# Nanobody recognition of a papain-family peptidase domain

A lysine stands out on one face of the peptidase C1A papain C-terminal domain-containing protein from Bilateria, placing a positive charge among strands that otherwise offer the binder leucine, valine, proline and tyrosine. Loops and a short helical stretch complete the site.

Target sequence: MAITFFSPLFCLSKNGTCRYNPKNSAATVTGFVNVQSSEDALMKAVATVGPISVGIDTKHKSFQFYKEGMYYEPDCSSTVLDHAVLVVGYGEESDGRKYWLVKNSWGRDWGMNGYIKMAKDRNNNCGIASDASYPVV

Starting nanobody (VHH): QVQLVESGGGLVQAGDSLRLSCAASGRTDSIFWLGWFRQAPGKERERVASILLEIDRTDYADSVKGRFTISRDNAKRTLYLQMNTLKPEDTAVYYCAARSEDLLWYWGQGTQVTVSS

The predicted pose of the binder on its target:
Amino acid sequence: MAITFFSPLFCLSKNGTCRYNPKNSAATVTGFVNVQSSEDALMKAVATVGPISVGIDTKHKSFQFYKEGMYYEPDCSSTVLDHAVLVVGYGEESDGRKYWLVKNSWGRDWGMNGYIKMAKDRNNNCGIASDASYPVV
Amino acid sequence: QVQLVESGGGLVQAGDSLRLSCAASGRTDSIFWLGWFRQAPGKERERVASILLEIDRTDYADSVKGRFTISRDNAKRTLYLQMNTLKPEDTAVYYCAARSEDLLWYWGQGTQVTVSS
């Protein structure tokens, strides 16, 4: 089991909201691109860029105690976001349910080795497409 | 603290194969994602292939599926892109990239691939 260490650029705050700080960059960063607030735009960004930083609503116990499977939270906010994570891919289960593959920062004991499948194309659940960005070199 | 160096580019004919290499050095223990990107003149940089290291998941751009294969050699700290059945539209500068747990991007210098018809 790997011990999770905090990074200045993979921030953990008391409310889970964090932004990339270019002053701590080991590589040159000239700015950020904001992805349009839609799941289609997020899908295109993930496919063309790779991992995309997003904000989500993690205030619900369903997220905090997530272990495996498809995550959908009907009470999730699409506008009040409290935690930054990485969308690293997307896919579709054999039954047709679509998902975002998300890397969390809560260690490998949480979820599926630190990952979660979050519902995709179900009305921007938990605000996954509301505040997406990636750095530009 | 991660350095990436590409090699293996060149001029080839349509239908040929080419293998790109990307040597990684420095603090490579925090890298969770490796990828190949390409940028043709006047076009935006696009992801070609990637590996999500923790679960060994590979992803490919639709334009290269079945022709390109991403792989790695952990002992040599080297990422590869095997490019088969090359087409003129594959002409581009190819970049190796990494993402680490610190959320930083690390990029190589790029290597030119030119596919003549």
């Amino acid at each position: 089991m790997a011990i999770t260490f905090f990074s200045p650029l993979f921030c953990l705050s008391k409310n889970g909201t964090c932004r990339y700080n270019p002053k701590n960059s080991a590589a040159t960063v000239t700015g950020f691109v904001n992805v349009q607030s839609s799941e289609d735009a997020l899908m295109k960004a993930v496919a063309t860029v790779g991992p995309i930083s997003v904000g989500i609503d993690t205030k619900h116990k369903s997220f905090q105690f997530y272990k495996e499977g498809m995550y959908y939270e009907p009470d999730c906010s699409s506008t009040v976001l409290d935690h930054a994570v990485l969308v690293v891919g997307y896919g579709e289960e054999s039954d047709g349910r679509k998902y975002w593959l998300v890397k969390n920062s809560w260690g490998r004991d949480w979820g599926m080795n630190g990952y979660i499948k979050m519902a995709k194309d179900r009305n921007n659940n938990c605000g996954i497409a509301s505040d997406a960005s990636y750095p530009v070199v | 603290q991660v350095q990436l160096v590409e090699s293996g580019g060149g001029l080839v004919q349509a239908g040929d194969s080419l293998r790109l290499s990307c040597a990684a050095s420095g603090r490579t223990d925090s890298i969770f994602w490796l990828g190949w990107f390409r940028q043709a003149p006047g076009k935006e940089r696009e992801r070609v292939a990637s590996i999500l290291l923790e679960i060994d998941r590979t992803d490919y751009a639709d334009s290269v599926k079945g022709r390109f294969t991403i792989s790695r050699d952990n002992a040599k700290r080297t990422l590869y892109l095997q490019m088969n059945t090359l087409k003129p539209e594959d002409t581009a500068v190819y970049y190796c990239a990494a993402r680490s747990e610190d959320l930083l991007w690390y990029w190589g210098q790029g290597t030119q691939v030119t596919v003549s018809s």

All structures and binding outcomes described here come from prediction, and none has been measured. Each step applies one or more mutations to the baseline, the best design up to that point. Residues are numbered sequentially along each chain, without an antibody numbering scheme.

## CDR3 and CDR1 around target Leu86

The first step puts glycine in place of Leu103 in the binder's CDR3, and predicted binding is improved. The leucine rests against target Phe10 and Leu86, whereas the glycine has no lasting partner. The nanobody shifts, and its Glu101, already in a salt bridge with target Lys103, now also lies against that lysine. Removing the side chain may let the loop settle more favorably. Gly103 enters the baseline.

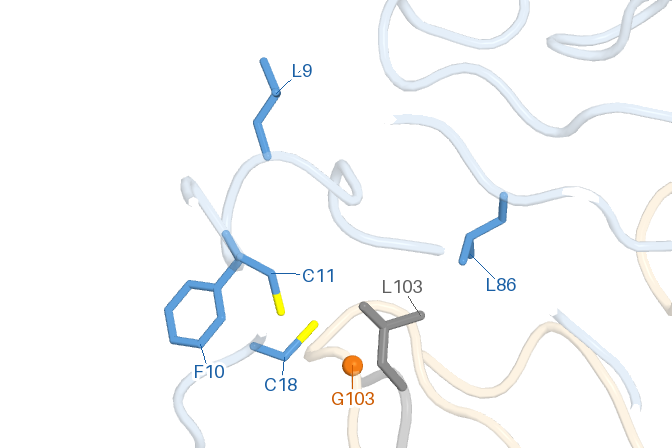
Glycine in place of binder Leu103, with the old side chain in gray, the new residue in orange and target residues, including Phe10 and Leu86, in blue. Here and below, any dashes link polar atoms that lie close in one sampled model; the discussion ignores those that don't recur across predictions.

The next step combines methionine in place of Ser30, tyrosine in place of Phe32 and tyrosine in place of Asp102. Predicted binding is greatly reduced. Binder position 30 has no stable contact before or after, and Tyr102 only grazes target Leu9. Phe32 meets both Leu86 and Lys103 of the target, but Tyr32 keeps only the lysine. As the pose moves, binder Arg99 loses its hydrogen bond to the backbone of target Pro51. This step alone cannot apportion the loss.

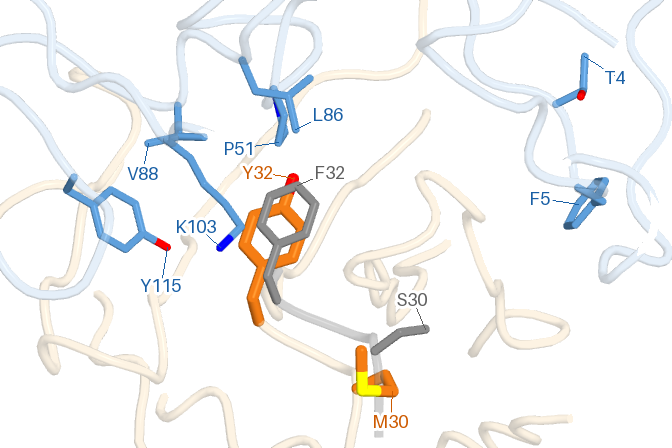
Tyrosine in place of binder Phe32 and methionine in place of Ser30, shown with target Pro51, Leu86, Val88 and Lys103.

On its own, tyrosine in place of Phe32 is predicted to diminish binding. The pose again shifts, and the ring leaves target Leu86 while staying against Lys103. Tyrosine differs from phenylalanine only by a hydroxyl, which plausibly suits this largely nonpolar patch poorly. The loss is smaller than with the triple mutant, suggesting that the other mutations add a cost there.

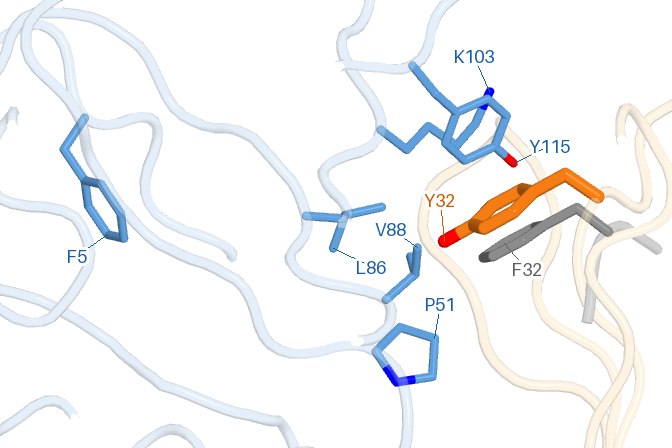
Tyrosine in place of binder Phe32, near target Leu86, Val88 and Lys103.

With tryptophan in place of Phe32, predicted binding is improved. The indole retains target Leu86 and Lys103 and extends to Pro51 and Val88, so broader nonpolar coverage is a likely explanation. In the adjusted pose, binder Val2 and Trp105 form main-chain hydrogen bonds with target Ser25 and Ala27, respectively, and binder Tyr106 reaches Ser25. Binder Arg99 gives up its hydrogen bond to target Pro51, and binder Glu101 loses its close packing with the lysine but keeps the salt bridge. Trp32 is carried forward with Gly103.

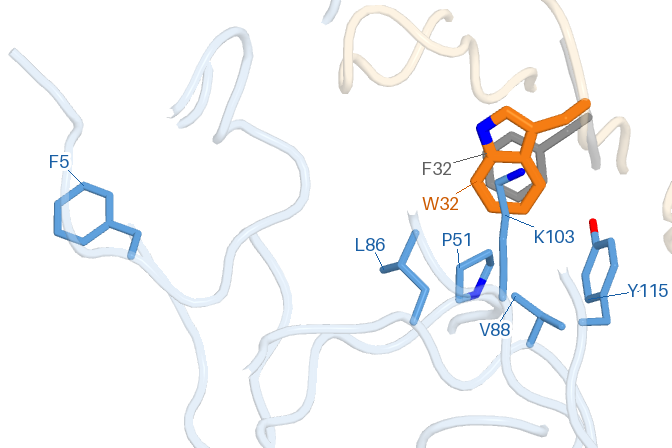
Tryptophan in place of binder Phe32, among target Pro51, Leu86, Val88 and Lys103.

## CDR2 and CDR3 across the target's strands and loops

Aspartate in place of Ile55, tyrosine in place of Glu101 and phenylalanine in place of Trp105 are together predicted to diminish binding sharply. The variant cannot be placed reliably on the target, so only the old contacts offer clues. In the baseline, Ile55 leans on target Tyr115, Glu101 pairs with target Lys103, and Trp105 covers target Pro51. The mutations put a charge at a nonpolar contact, remove a salt bridge partner and shrink a ring, and any of these could contribute.

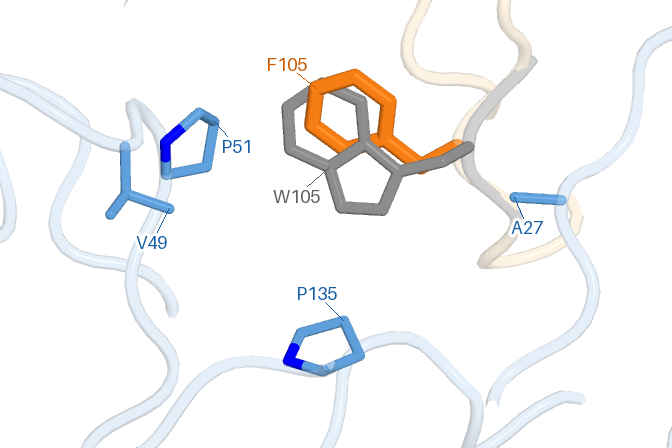
Phenylalanine in place of binder Trp105, overlaid on the baseline pose beside target Ala27, Val49, Pro51 and Pro135.

Another step introduces phenylalanine in place of Leu52, tyrosine in place of Gly103 and proline in place of Tyr106. Predicted binding is strongly reduced. Phe52 keeps the leucine's contacts with target Val88 and Tyr115 and adds Leu101, while Tyr103 merely brushes target Asn24 and Ala26. Pro106 loses the tyrosine's hold on target Ser25 and Ala26. The shifted pose also breaks the main-chain bond from binder Val2 and brings binder Arg57 near the similarly charged target Lys117. These costs may outweigh the added contacts.

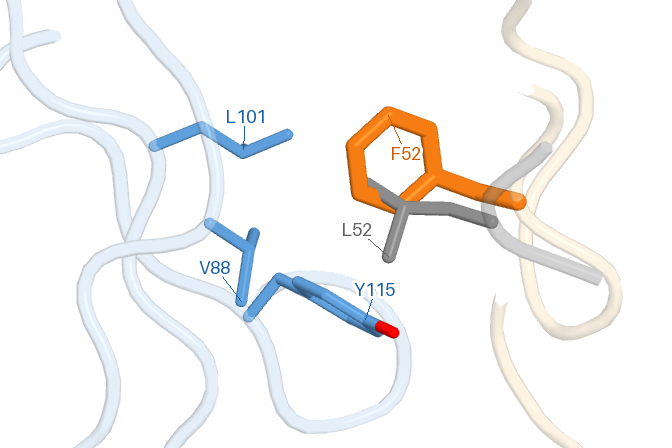
Phenylalanine in place of binder Leu52, with target Val88, Leu101 and Tyr115.

## CDR2 around target Tyr115

When the sole mutation is tyrosine in place of Glu54, predicted binding is greatly reduced. The glutamate forms salt bridges with target Lys103 and Arg108, lies against Arg108 and Tyr115, and hydrogen-bonds to Tyr115. No dependable pose emerges for the variant. A bulky neutral ring cannot reproduce the carboxylate's charge pairing, which probably accounts for the loss.

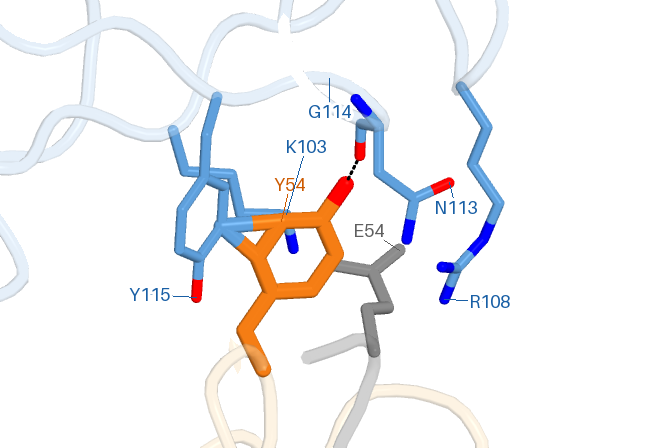
Tyrosine in place of binder Glu54, shown with target Lys103, Arg108 and Tyr115.

Tyrosine in place of Leu52, valine in place of Ile55 and leucine in place of Arg57 come next, and the combination is predicted to diminish binding severely. In the baseline, Leu52 and Ile55 share target Tyr115, while Arg57 lies along target Leu101 and hydrogen-bonds to target Tyr99 and the backbone of Tyr90. The variant's position on the target is uncertain, so its contacts cannot show which mutation matters most.

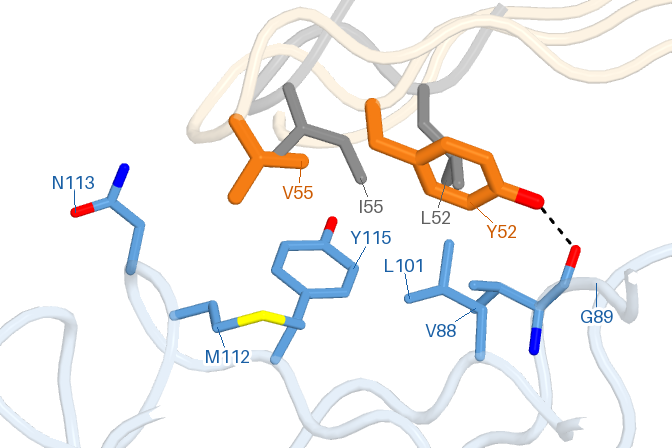
Tyrosine in place of binder Leu52 and valine in place of Ile55, near target Val88, Leu101 and Tyr115.

Tryptophan in place of Leu52, made alone, leaves predicted binding greatly reduced. The leucine fits against target Val88 and Tyr115, but the tryptophan variant has no reliable docked arrangement. The space may be too tight for a large, rigid ring. The earlier phenylalanine and tyrosine variants are consistent with this reading, although both carry other mutations.

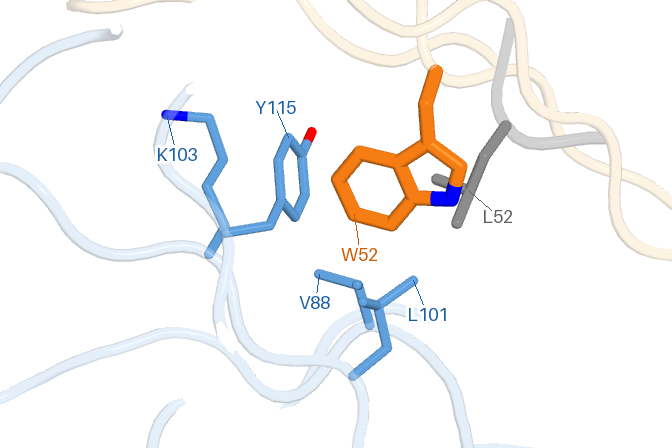
Tryptophan in place of binder Leu52, with target Val88, Leu101, Lys103 and Tyr115.

## Charged side chains of CDR3 and CDR2

Threonine in place of Arg99 is predicted to diminish binding. The arginine makes only glancing contact with target Pro51 and Leu86, and the threonine makes none that persists. More changes at a distance: the pose moves, binder Val2 and Trp105 lose their main-chain bonds to target Ser25 and Ala27, and binder Tyr106 leaves Ala26. A large side chain here may help position the nanobody against that target loop.

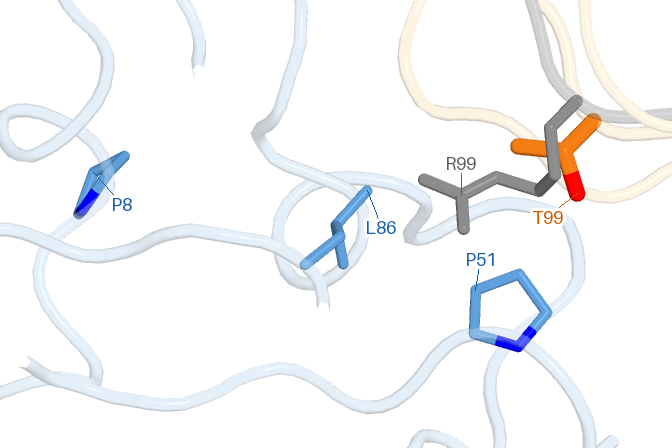
Threonine in place of binder Arg99, near target Pro8, Pro51 and Leu86.

With lysine in place of Arg57, predicted binding is reduced. Lysine preserves the positive charge and the contact with target Leu101, but not the hydrogen bonds to target Tyr90 and Tyr99. The nanobody also shifts, separating its Gln1 from target Asn24 and losing the main-chain bonds made by Val2 and Trp105. Charge alone appears insufficient, and the arginine's flat, hydrogen-bonding end may matter for either its shape or its bonds.

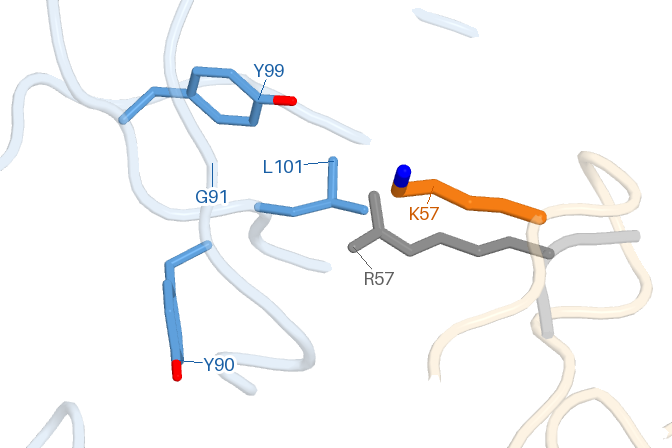
Lysine in place of binder Arg57, beside target Tyr90, Tyr99 and Leu101.

The following step brings lysine in place of Glu54, glutamine in place of Gly103 and methionine in place of Leu104. Predicted binding is reduced. Lys54 forfeits the glutamate's salt bridges and its hydrogen bond to target Tyr115, and it sets a positive charge near target Arg108. Binder Gln103 skims target Leu86, and Met104 touches target Ala26 as lightly as the leucine does. The charge reversal is the likeliest cause, though it is not isolated and the pose also moves.

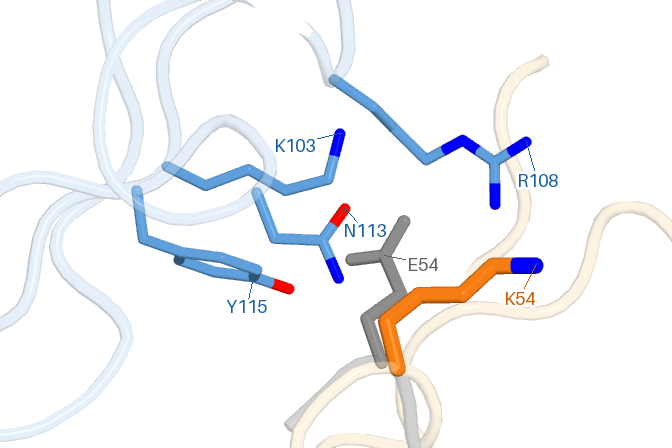
Lysine in place of binder Glu54, with target Lys103, Arg108 and Tyr115.

## The surface from target Leu101 to Pro51

Tyrosine in place of Trp33, leucine in place of Ile55 and tryptophan in place of Arg57 are jointly predicted to boost binding. Tyr33 maintains the contact with target Pro51, and Leu55 keeps target Tyr115 while also reaching Leu101. Trp57 gives up the arginine's hydrogen bonds and lies across target Gly89 and Leu101. Elsewhere, binder Gln1 and Phe37 lose touch with target Asn24 and Val49, respectively. Fuller nonpolar cover around Leu101 could explain the gain, but no single mutation can be credited. All three join the baseline.

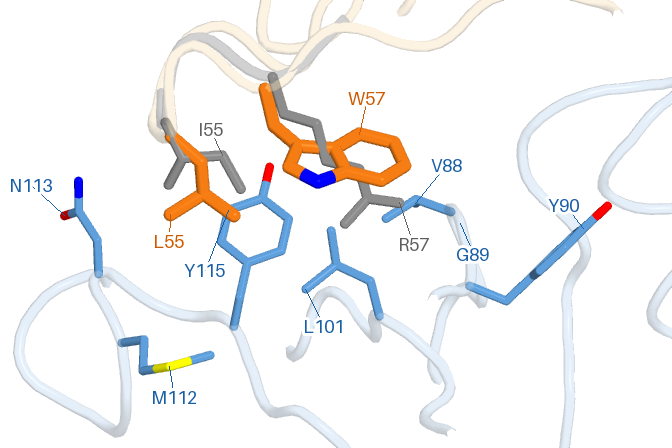
Tryptophan in place of binder Arg57 and leucine in place of Ile55, shown with target Gly89, Leu101 and Tyr115.

This baseline then receives tyrosine in place of Trp32, lysine in place of Gly103 and serine in place of Leu104, and predicted binding is sharply reduced. Tyr32 holds only target Lys103, giving up Pro51, Leu86 and Val88. The binder's new lysine finds no consistent partner, and Ser104 remains at the fringe of target Ala26. In the shifted pose, binder Arg99 settles against target Pro51 and regains its hydrogen bond there, without offsetting the loss. The result echoes the earlier Tyr32 variants, although the CDR3 mutations may contribute.

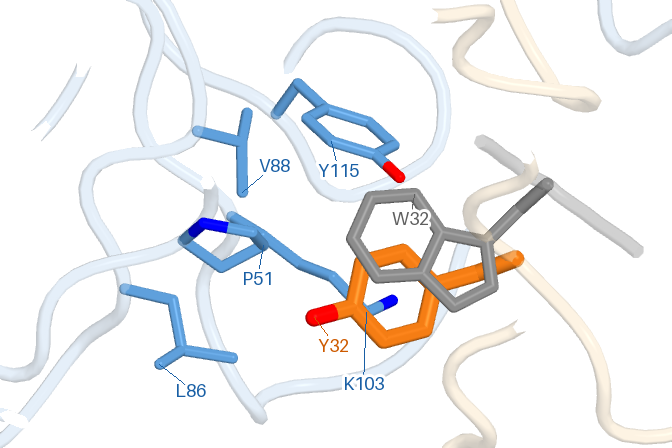
Tyrosine in place of binder Trp32, among target Pro51, Leu86, Val88 and Lys103.

Tyrosine in place of Arg99 leaves predicted binding essentially unchanged. The pose shifts and the ring rests on target Pro51, where the arginine only brushes Pro51 and Leu86. Taken with the threonine result, this suggests that bulk matters more than charge at this position. The baseline keeps Arg99.

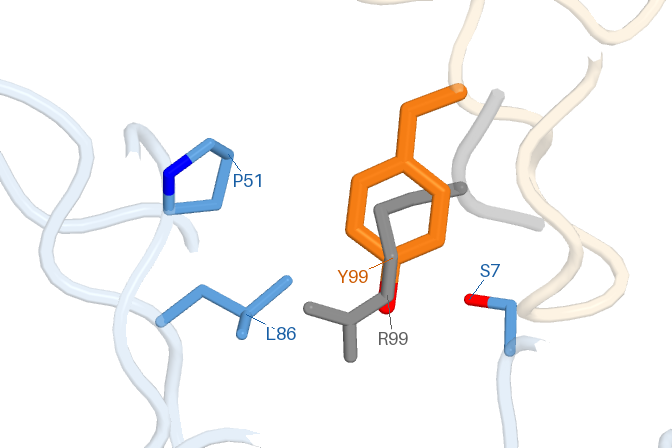
Tyrosine in place of binder Arg99, near target Ser7, Pro51 and Leu86.

## The whole interface

The best design overall differs from the starting nanobody by Trp32, Tyr33, Leu55, Trp57 and Gly103. Its predicted binding is greatly improved over the start, and its interface is modelled with confidence.

Final nanobody: QVQLVESGGGLVQAGDSLRLSCAASGRTDSIWYLGWFRQAPGKERERVASILLELDWTDYADSVKGRFTISRDNAKRTLYLQMNTLKPEDTAVYYCAARSEDGLWYWGQGTQVTVSS

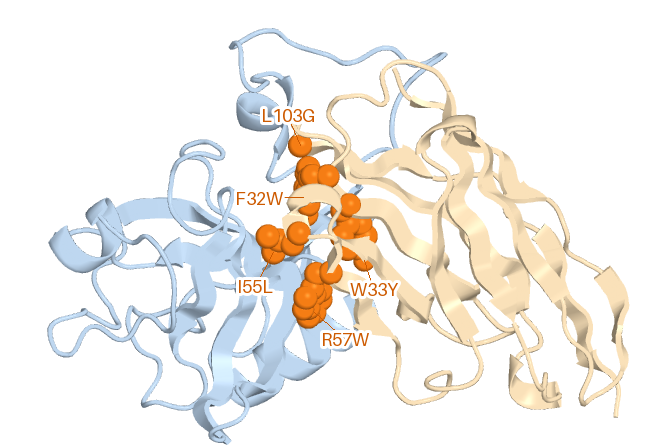
The whole final complex, with the target in pale blue, the binder in pale orange and the side chains that differ from the start as orange spheres.

The predictions favor a binder that covers the target's nonpolar strand residues while pairing with the positive charges beside them. At binder position 32, tryptophan does best, spanning target Pro51, Leu86, Val88 and Lys103. Position 54 favors glutamate, which links target Lys103, Arg108 and Tyr115, and position 52 favors leucine against target Val88 and Leu101. Leu55 and Trp57 extend the cover over Leu101 and are favored as a set with Tyr33.

In CDR3, the predictions prefer glycine to leucine at position 103, and arginine or tyrosine to threonine at position 99. Binder Glu101 pairs with target Lys103, Trp105 engages target Ala27 and Pro51, and Tyr106 rests on target Ala26, while framework Arg47 hydrogen-bonds to the backbone of target Ala47 and Thr48. No step isolates the value of these contacts.

The clearest choices to avoid, according to the predictions, are tyrosine at binder position 32 or 54, tryptophan at 52, lysine at 57 and threonine at 99. Combined mutations also argue, less firmly, against other aromatic rings at 52 and a positive charge at 54.